# Fitting a nanobody to an N-acetyltransferase surface

How does a binder cover greasy side chains without stranding the charged groups beside them? That is the problem at this site on an N-acetyltransferase domain-containing protein from Actinomycetes, where helices and strands present a mix of both. Every structure and binding outcome here comes from computation, and none has been measured.

The target sequence is: MTPPVRVLDAFAAGRGADAATLIFEYMAATQAEIRGTVPASVDDLSAALREECRNPETVYHAPGVFLVAYRDDAPVGGVGLKPLPGTDAVEVKRLYARPGHRGGVGRALMEHAHRWAELGGYARLVLDVMAQRRQVVDLYRRLGYTETEAHSRYPIPMLSMERLVTSA

The starting nanobody, and first running best, is: QVQLVESGGGLVQPRGSLRLSCAASGFSIYEAPISWYRQAPGKEREMVSTILILYESINYSDSVKGRFTISRDNAKNTVYLHMNSLKPEDTAVYYCNARRGRDSPWGQGTQVTVSS

Co-folded model of the target and the binder:
Amino acid sequence: MTPPVRVLDAFAAGRGADAATLIFEYMAATQAEIRGTVPASVDDLSAALREECRNPETVYHAPGVFLVAYRDDAPVGGVGLKPLPGTDAVEVKRLYARPGHRGGVGRALMEHAHRWAELGGYARLVLDVMAQRRQVVDLYRRLGYTETEAHSRYPIPMLSMERLVTSA
Amino acid sequence: QVQLVESGGGLVQPRGSLRLSCAASGFSIYEAPISWYRQAPGKEREMVSTILILYESINYSDSVKGRFTISRDNAKNTVYLHMNSLKPEDTAVYYCNARRGRDSPWGQGTQVTVSS
Repeated sequence: MTPPVRVLDAFAAGRGADAATLIFEYMAATQAEIRGTVPASVDDLSAALREECRNPETVYHAPGVFLVAYRDDAPVGGVGLKPLPGTDAVEVKRLYARPGHRGGVGRALMEHAHRWAELGGYARLVLDVMAQRRQVVDLYRRLGYTETEAHSRYPIPMLSMERLVTSA
Repeated sequence: QVQLVESGGGLVQPRGSLRLSCAASGFSIYEAPISWYRQAPGKEREMVSTILILYESINYSDSVKGRFTISRDNAKNTVYLHMNSLKPEDTAVYYCNARRGRDSPWGQGTQVTVSS
């Protein structure tokens, strides 16, 4: 039985440091998958990724959000939600569960992301995911996401997926 | 029927305090973002504060940070705006709004006047 998680708006709840740490861990894991190397610190990331790690509130604070899941007051994962200007869509970014906590944390974060988007009045959720992340792609499919295109925006195959916020 | 009713407005001296209430019926304030807005004569309506209890999310506009506090009483299904250190520029009709997807009700408004 997995302990329950509590999900908070990290920046509004004064937990921004937890969000920044989880974002860096996401980026480190991503670099390891693509290049086989782990950055030693935020300074080793590309300029754009470094800026997001240093100042994540500029991306994920109102109108966006960074949701962090807590188990026994310890951060165990997070997900960013970034409304796309001029549209009714929200981009899901940086879905991450810490090693040893992956049973159910990703699903819980996505369920809360969907609720957040519904309460915010958005119509659609969109995301990009590395095609090789099969467990995550399968999670998105189970949650009602469908592919909109396959592409190679980075040096690795990617899928764009979308979901209506309310299942009608 | 979903409804929001504001109350607590009035005339107050500068540096004074006032508490506004936004009583909700027909839905729970726990899961709906509840916002206070204000509109001064000749100006556009502007956001003052927002609360989403579900995720412990509270935001304030820069013009009221440190002076205004949003809070709630879940048992009364009511959100409050505690206004302190009031200034003449806070004079406005104050409205509450609940964002509920397609149905985002507004209250009728309550007048706050800070004498010069």

All substitutions are in the nanobody, whose binding loops are CDR1, CDR2 and CDR3.

## Candidate 1

Is asparagine 59 to leucine harmful or helpful? Harmful, by prediction. This CDR2 substitution trades an amide for a hydrocarbon, but neither version docks convincingly, so contacts cannot explain the decline.

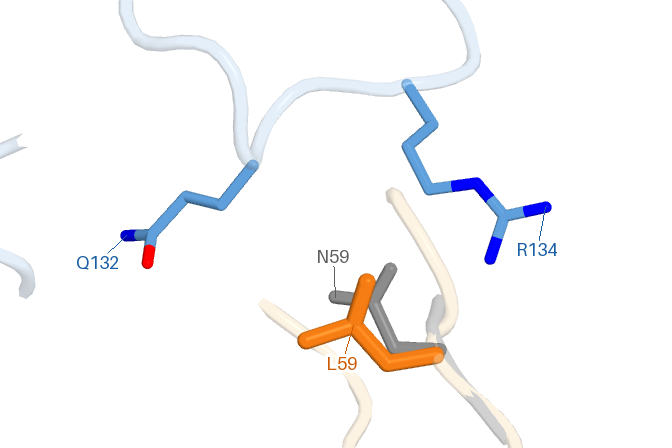
Asparagine 59 (gray) to leucine (orange), with target Gln132 and Arg134 (blue), the old binder overlaid on the new pose. Here and below, any dashes link polar atoms that lie close in one sampled model; some don't hold up in repeat predictions, and the text doesn't count them.

## Candidate 2

True or false: leucine 54 to serine with serine 57 to glutamine would outperform the running best. False, the pair is predicted to underperform. CDR2 becomes more polar, and the nanobody still has no reliable placement.

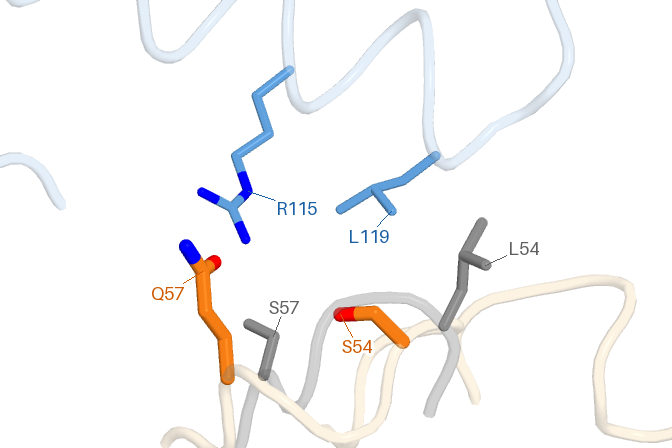
Leucine 54 to serine and serine 57 to glutamine, overlaid near target Arg115 and Leu119.

## Candidate 3

Does tyrosine 55 to aspartate give a stronger binder, a weaker binder or no change? A weaker one, as modelled. A CDR2 ring becomes a short acid, with no trustworthy contacts before or after.

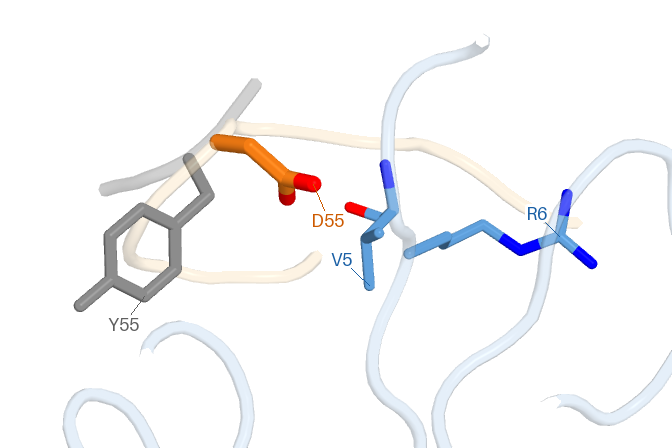
Tyrosine 55 to aspartate, overlaid near target Val5 and Arg6.

## Candidate 4

Is glutamate 56 to glycine harmful or helpful? Harmful, the prediction says. CDR2 loses a charge and gains flexibility, but uncertain docking leaves the cause open.

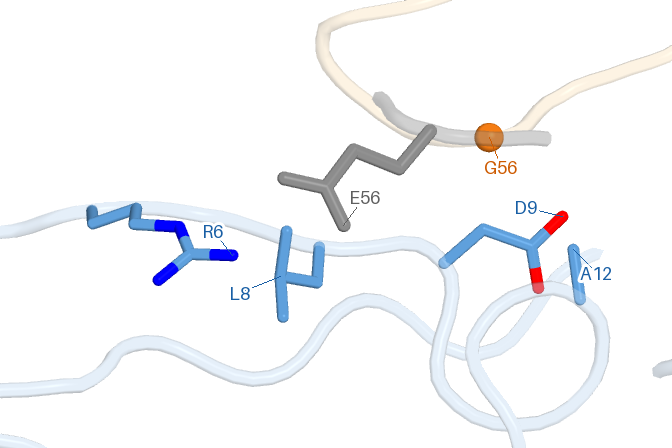
Glutamate 56 to glycine, with target Arg6, Leu8, Asp9 and Ala12.

## Candidate 5

True or false: glutamate 31 to aspartate with isoleucine 53 to valine would beat the running best. False, weaker binding is expected. Side chains in CDR1 and CDR2 each lose a carbon, and there is still no dependable interface to interpret.

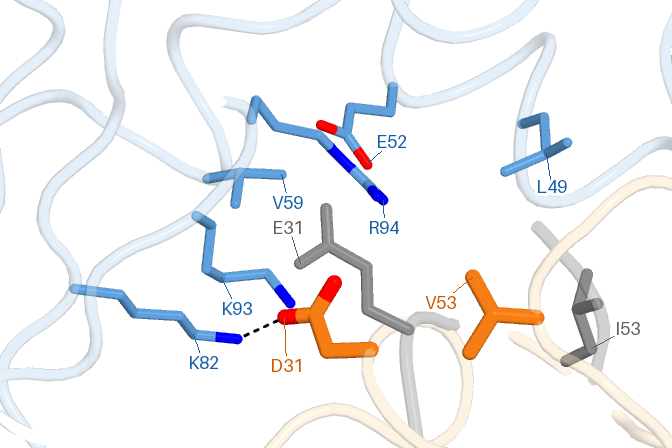
Glutamate 31 to aspartate and isoleucine 53 to valine, overlaid near target residues including Glu52, Lys82 and Arg94.

## Candidate 6

Where does asparagine 59 to histidine belong: stronger, weaker or unchanged? Weaker, by prediction. A ring in place of this CDR2 amide leaves the placement unresolved. The starting design remains the running best.

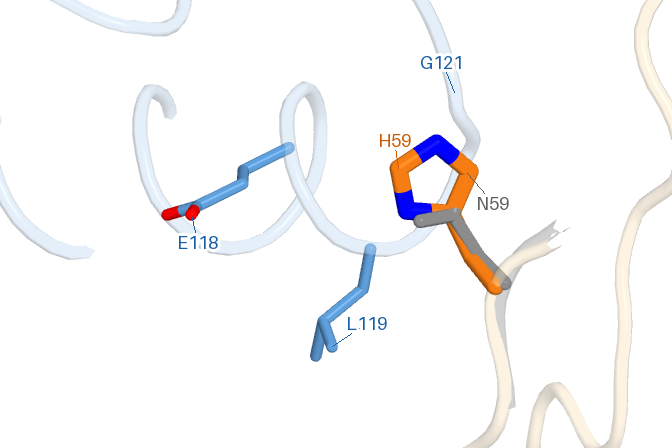
Asparagine 59 to histidine, overlaid near target Glu118, Leu119 and Gly121.

## Candidate 7

Is proline 33 to leucine harmful or helpful? Helpful, with a large predicted gain. The nanobody now docks convincingly, with Leu33 of CDR1 against target Leu119. That hydrophobic pairing plausibly helps, though freeing the backbone from proline's ring may matter as much. This candidate becomes the running best.

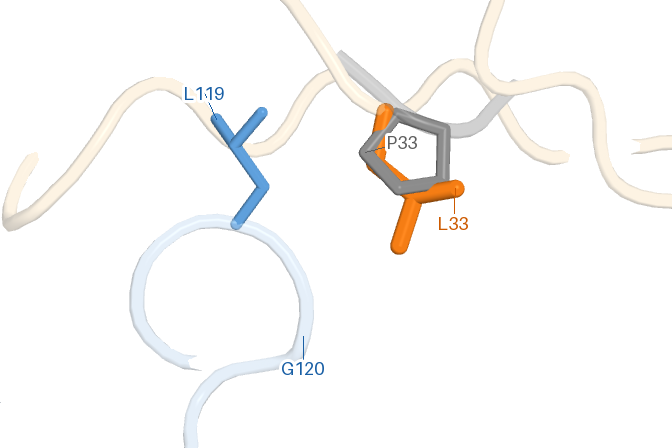
Proline 33 to leucine, with target Leu119 and Gly120.

## Candidate 8

True or false: leucine 52 to aspartate would outperform the running best. False, it is predicted to fall far short. Leu52 in CDR2 rests on target Leu119, and with aspartate the docking becomes unreliable. A charge is probably costly to bury beside that leucine.

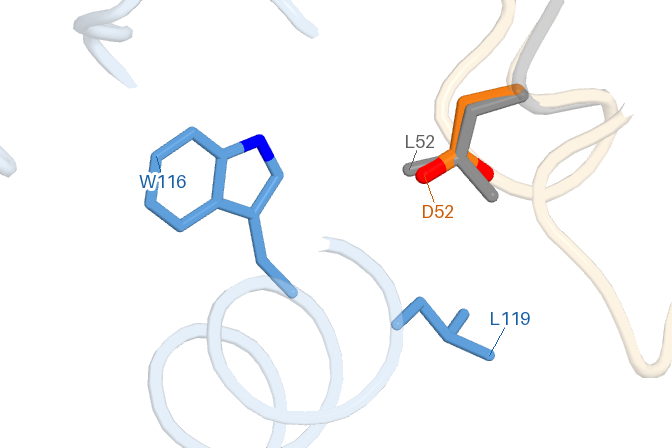
Leucine 52 to aspartate, overlaid on the earlier pose with target Trp116 and Leu119.

## Candidate 9

Does glutamate 56 to tyrosine make binding stronger, weaker or no different? Far weaker, as computed. Glu56 in CDR2 forms a salt bridge with target Arg6 and lies against target Leu8. Tyrosine keeps only the Leu8 contact. The lost charge pair may contribute, but the bulky ring may simply fit poorly.

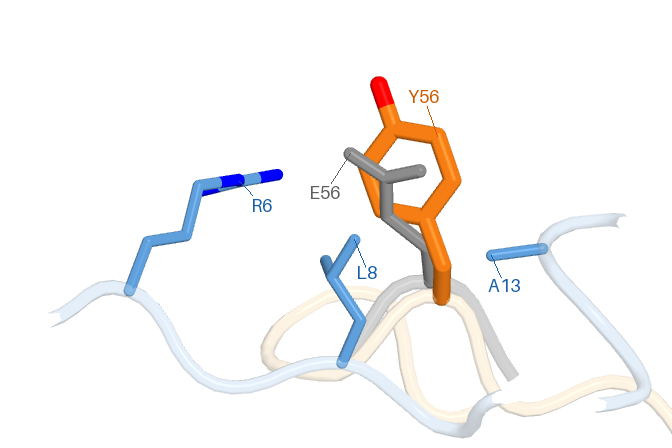
Glutamate 56 to tyrosine, with target Arg6, Leu8 and Ala13.

## Candidate 10

Is leucine 33 to alanine with glutamate 56 to leucine harmful or helpful? Helpful, by prediction, and both are carried forward. Ala33 still touches target Leu119, while Leu56 keeps the contact with target Leu8 and gives up the bridge to Arg6. The bridge is therefore dispensable here, perhaps because leucine suits its greasy neighbour. Neither substitution can be credited alone.

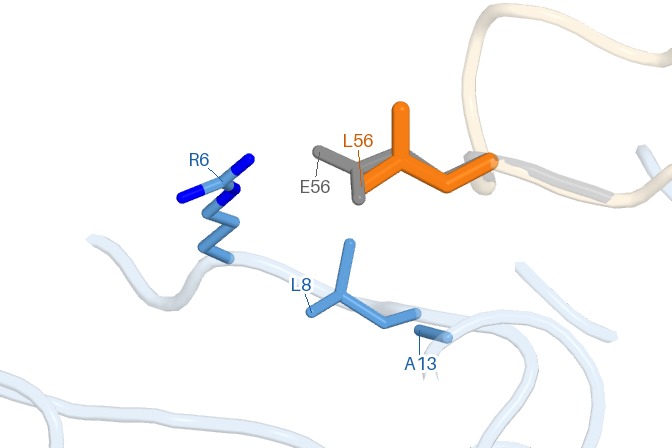
Glutamate 56 to leucine, with target Arg6, Leu8 and Ala13.

## Candidate 11

True or false: tyrosine 55 to serine would beat the running best. False, far weaker binding is expected. Tyr55 in CDR2 nestles among target Val7, Leu8, His112 and Trp116. It hydrogen-bonds to the side chain and backbone of His112, and its own backbone pairs with that of target Asp9. With serine, no reliable placement remains, presumably because so short a side chain can neither fill the space nor carry its hydroxyl as far.

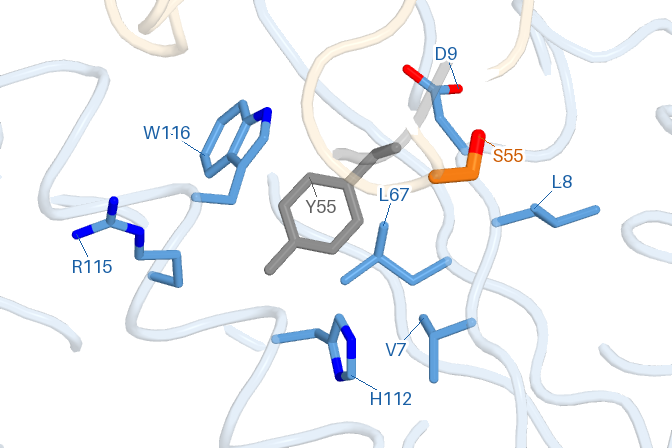
Tyrosine 55 to serine, with target residues including Val7, Leu8, Asp9, His112 and Trp116.

## Candidate 12

Which bin fits leucine 56 to isoleucine with serine 57 to aspartate: stronger, weaker or unchanged? Much weaker, as modelled. In CDR2, Leu56 lies on target Leu8, and Ser57 touches and hydrogen-bonds to target Asp9. The candidate no longer docks convincingly. Repulsion between the aspartates is a plausible cause, but isoleucine's branching near the backbone could also interfere.

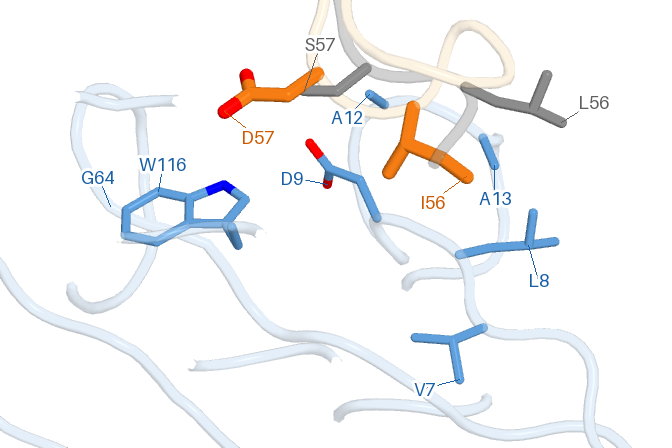
Leucine 56 to isoleucine and serine 57 to aspartate, overlaid on the earlier pose near target Leu8, Asp9 and Ala12.

## Candidate 13

Is asparagine 59 to tryptophan harmful or helpful? Very harmful, the prediction says. Both side chains reach from CDR2 to target Ala62, so the contacts do not explain the drop. The large ring may be hard to accommodate.

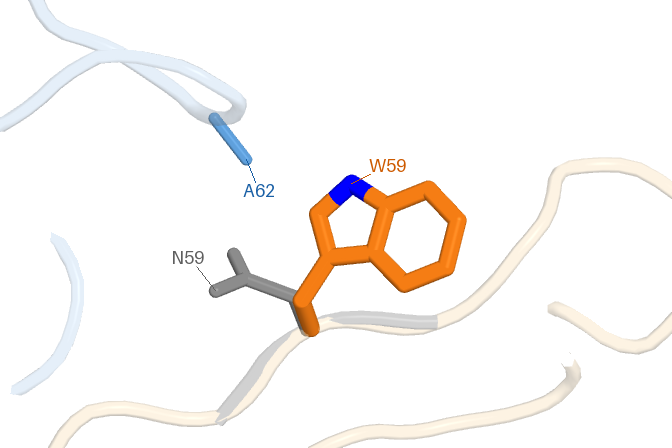
Asparagine 59 to tryptophan, with target Ala62.

## Candidate 14

True or false: glycine 101 to tyrosine would outperform the running best. False, it is predicted to underperform. Gly101 in CDR3 only grazes target Glu118 and Leu119, whereas tyrosine presses against Glu118. The added contact does not pay, possibly because the loop needs glycine's small size or flexibility.

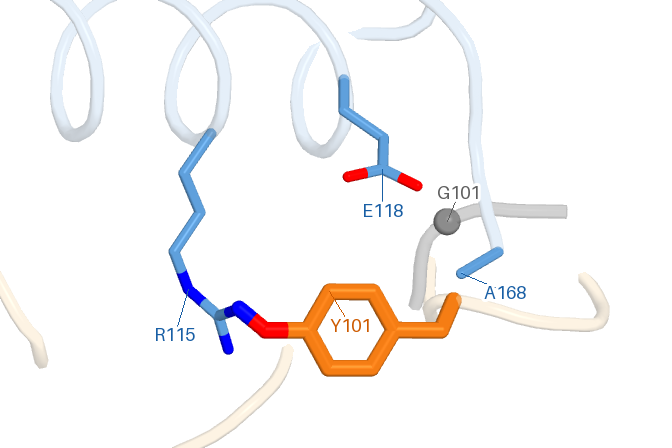
Glycine 101 to tyrosine, with target Arg115, Glu118 and Ala168.

## Candidate 15

Does alanine 33 to phenylalanine give a stronger binder, a weaker binder or no change? A stronger one, as computed, and it becomes the running best. Alanine reaches only target Leu119, while the ring also covers Trp116 and Gly120, probably burying more nonpolar surface.

Other contacts shift too. Binder Glu31 trades a backbone hydrogen bond to target Arg115 for a salt bridge, and binder Gly101 gains backbone-to-backbone hydrogen bonds with target Glu118 and Leu119. Binder Leu52 and Arg99 no longer rest on Leu119. The gain may reflect this whole rearrangement.

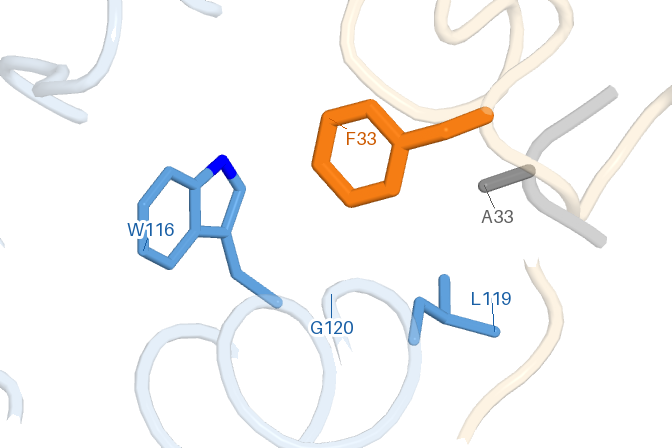
Alanine 33 to phenylalanine, with target Trp116, Leu119 and Gly120.

## Candidate 16

Is isoleucine 58 to glutamate with glycine 101 to isoleucine harmful or helpful? Harmful, with a large predicted loss. Position 58 in CDR2 just brushes target Ala12 either way. Ile101 leans on target Glu118 but loses both of glycine's backbone hydrogen bonds. Binder Phe33 also parts from target Trp116, and binder Arg99 from target Gly120. This suggests crowding at position 101, although the new charge at 58 may share the blame.

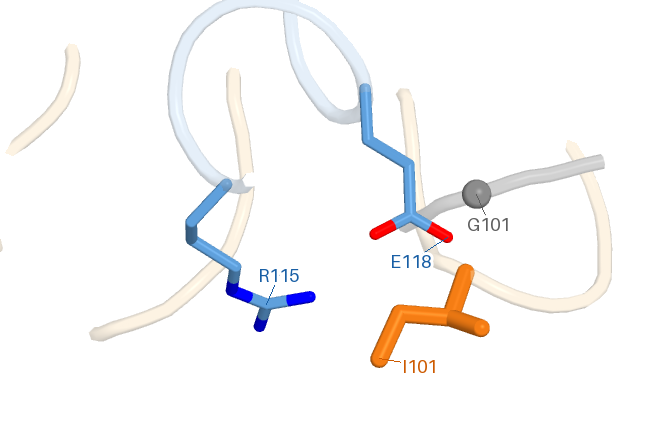
Glycine 101 to isoleucine, overlaid near target Arg115 and Glu118.

## Candidate 17

True or false: glutamate 31 to aspartate would beat the running best. False, the two are predicted to roughly tie. Either acid forms a salt bridge from CDR1 to target Arg115, whose flexible side chain may absorb the difference in reach. Glu31 stays.

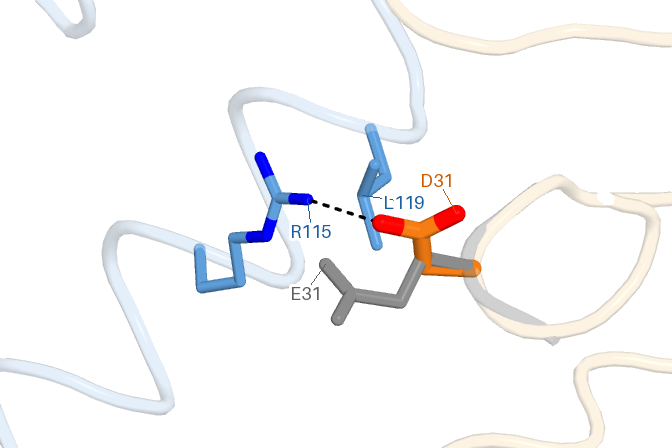
Glutamate 31 to aspartate, with target Arg115 and Leu119.

## What this target wants

The best design overall is candidate 15: QVQLVESGGGLVQPRGSLRLSCAASGFSIYEAFISWYRQAPGKEREMVSTILILYLSINYSDSVKGRFTISRDNAKNTVYLHMNSLKPEDTAVYYCNARRGRDSPWGQGTQVTVSS

It differs from the start by proline 33 to phenylalanine and glutamate 56 to leucine. Its interface is modelled with confidence, and its predicted binding is far better.

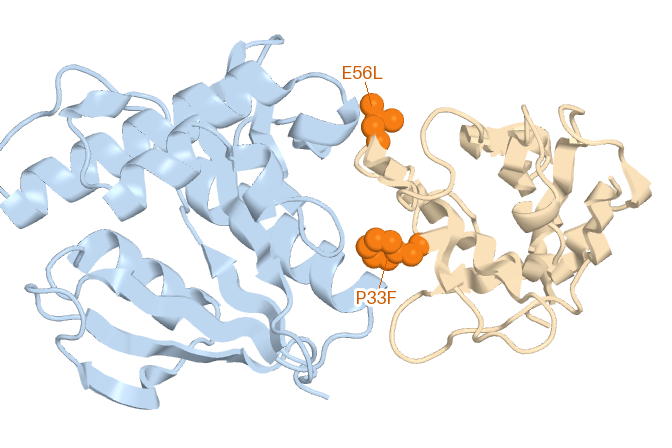
The final complex, with the target pale blue, the binder pale orange and the substituted Phe33 and Leu56 as orange spheres.

The predictions favor two aromatic anchors on the binder. Phe33 covers target Trp116, Leu119 and Gly120, while Tyr55 sits among target Val7, Leu8, Leu67, His112 and Trp116 and hydrogen-bonds to His112 and Asp9.

Around these anchors, they favor leucine at 56 against target Leu8, a small hydrogen-bonding serine at 57 beside target Asp9, and either acid at 31 facing target Arg115. Glycine at 101 appears to let the two backbones meet. Binder Asn59 and Arg99 complete the interface at target Ala62 and Gly120, respectively.

The predictions argue against proline at 33, aspartate at 52, a small side chain at 55, large rings at 56 or 59, and bulk at 101. An acid at 57 also looks risky, though that evidence comes only from a paired substitution.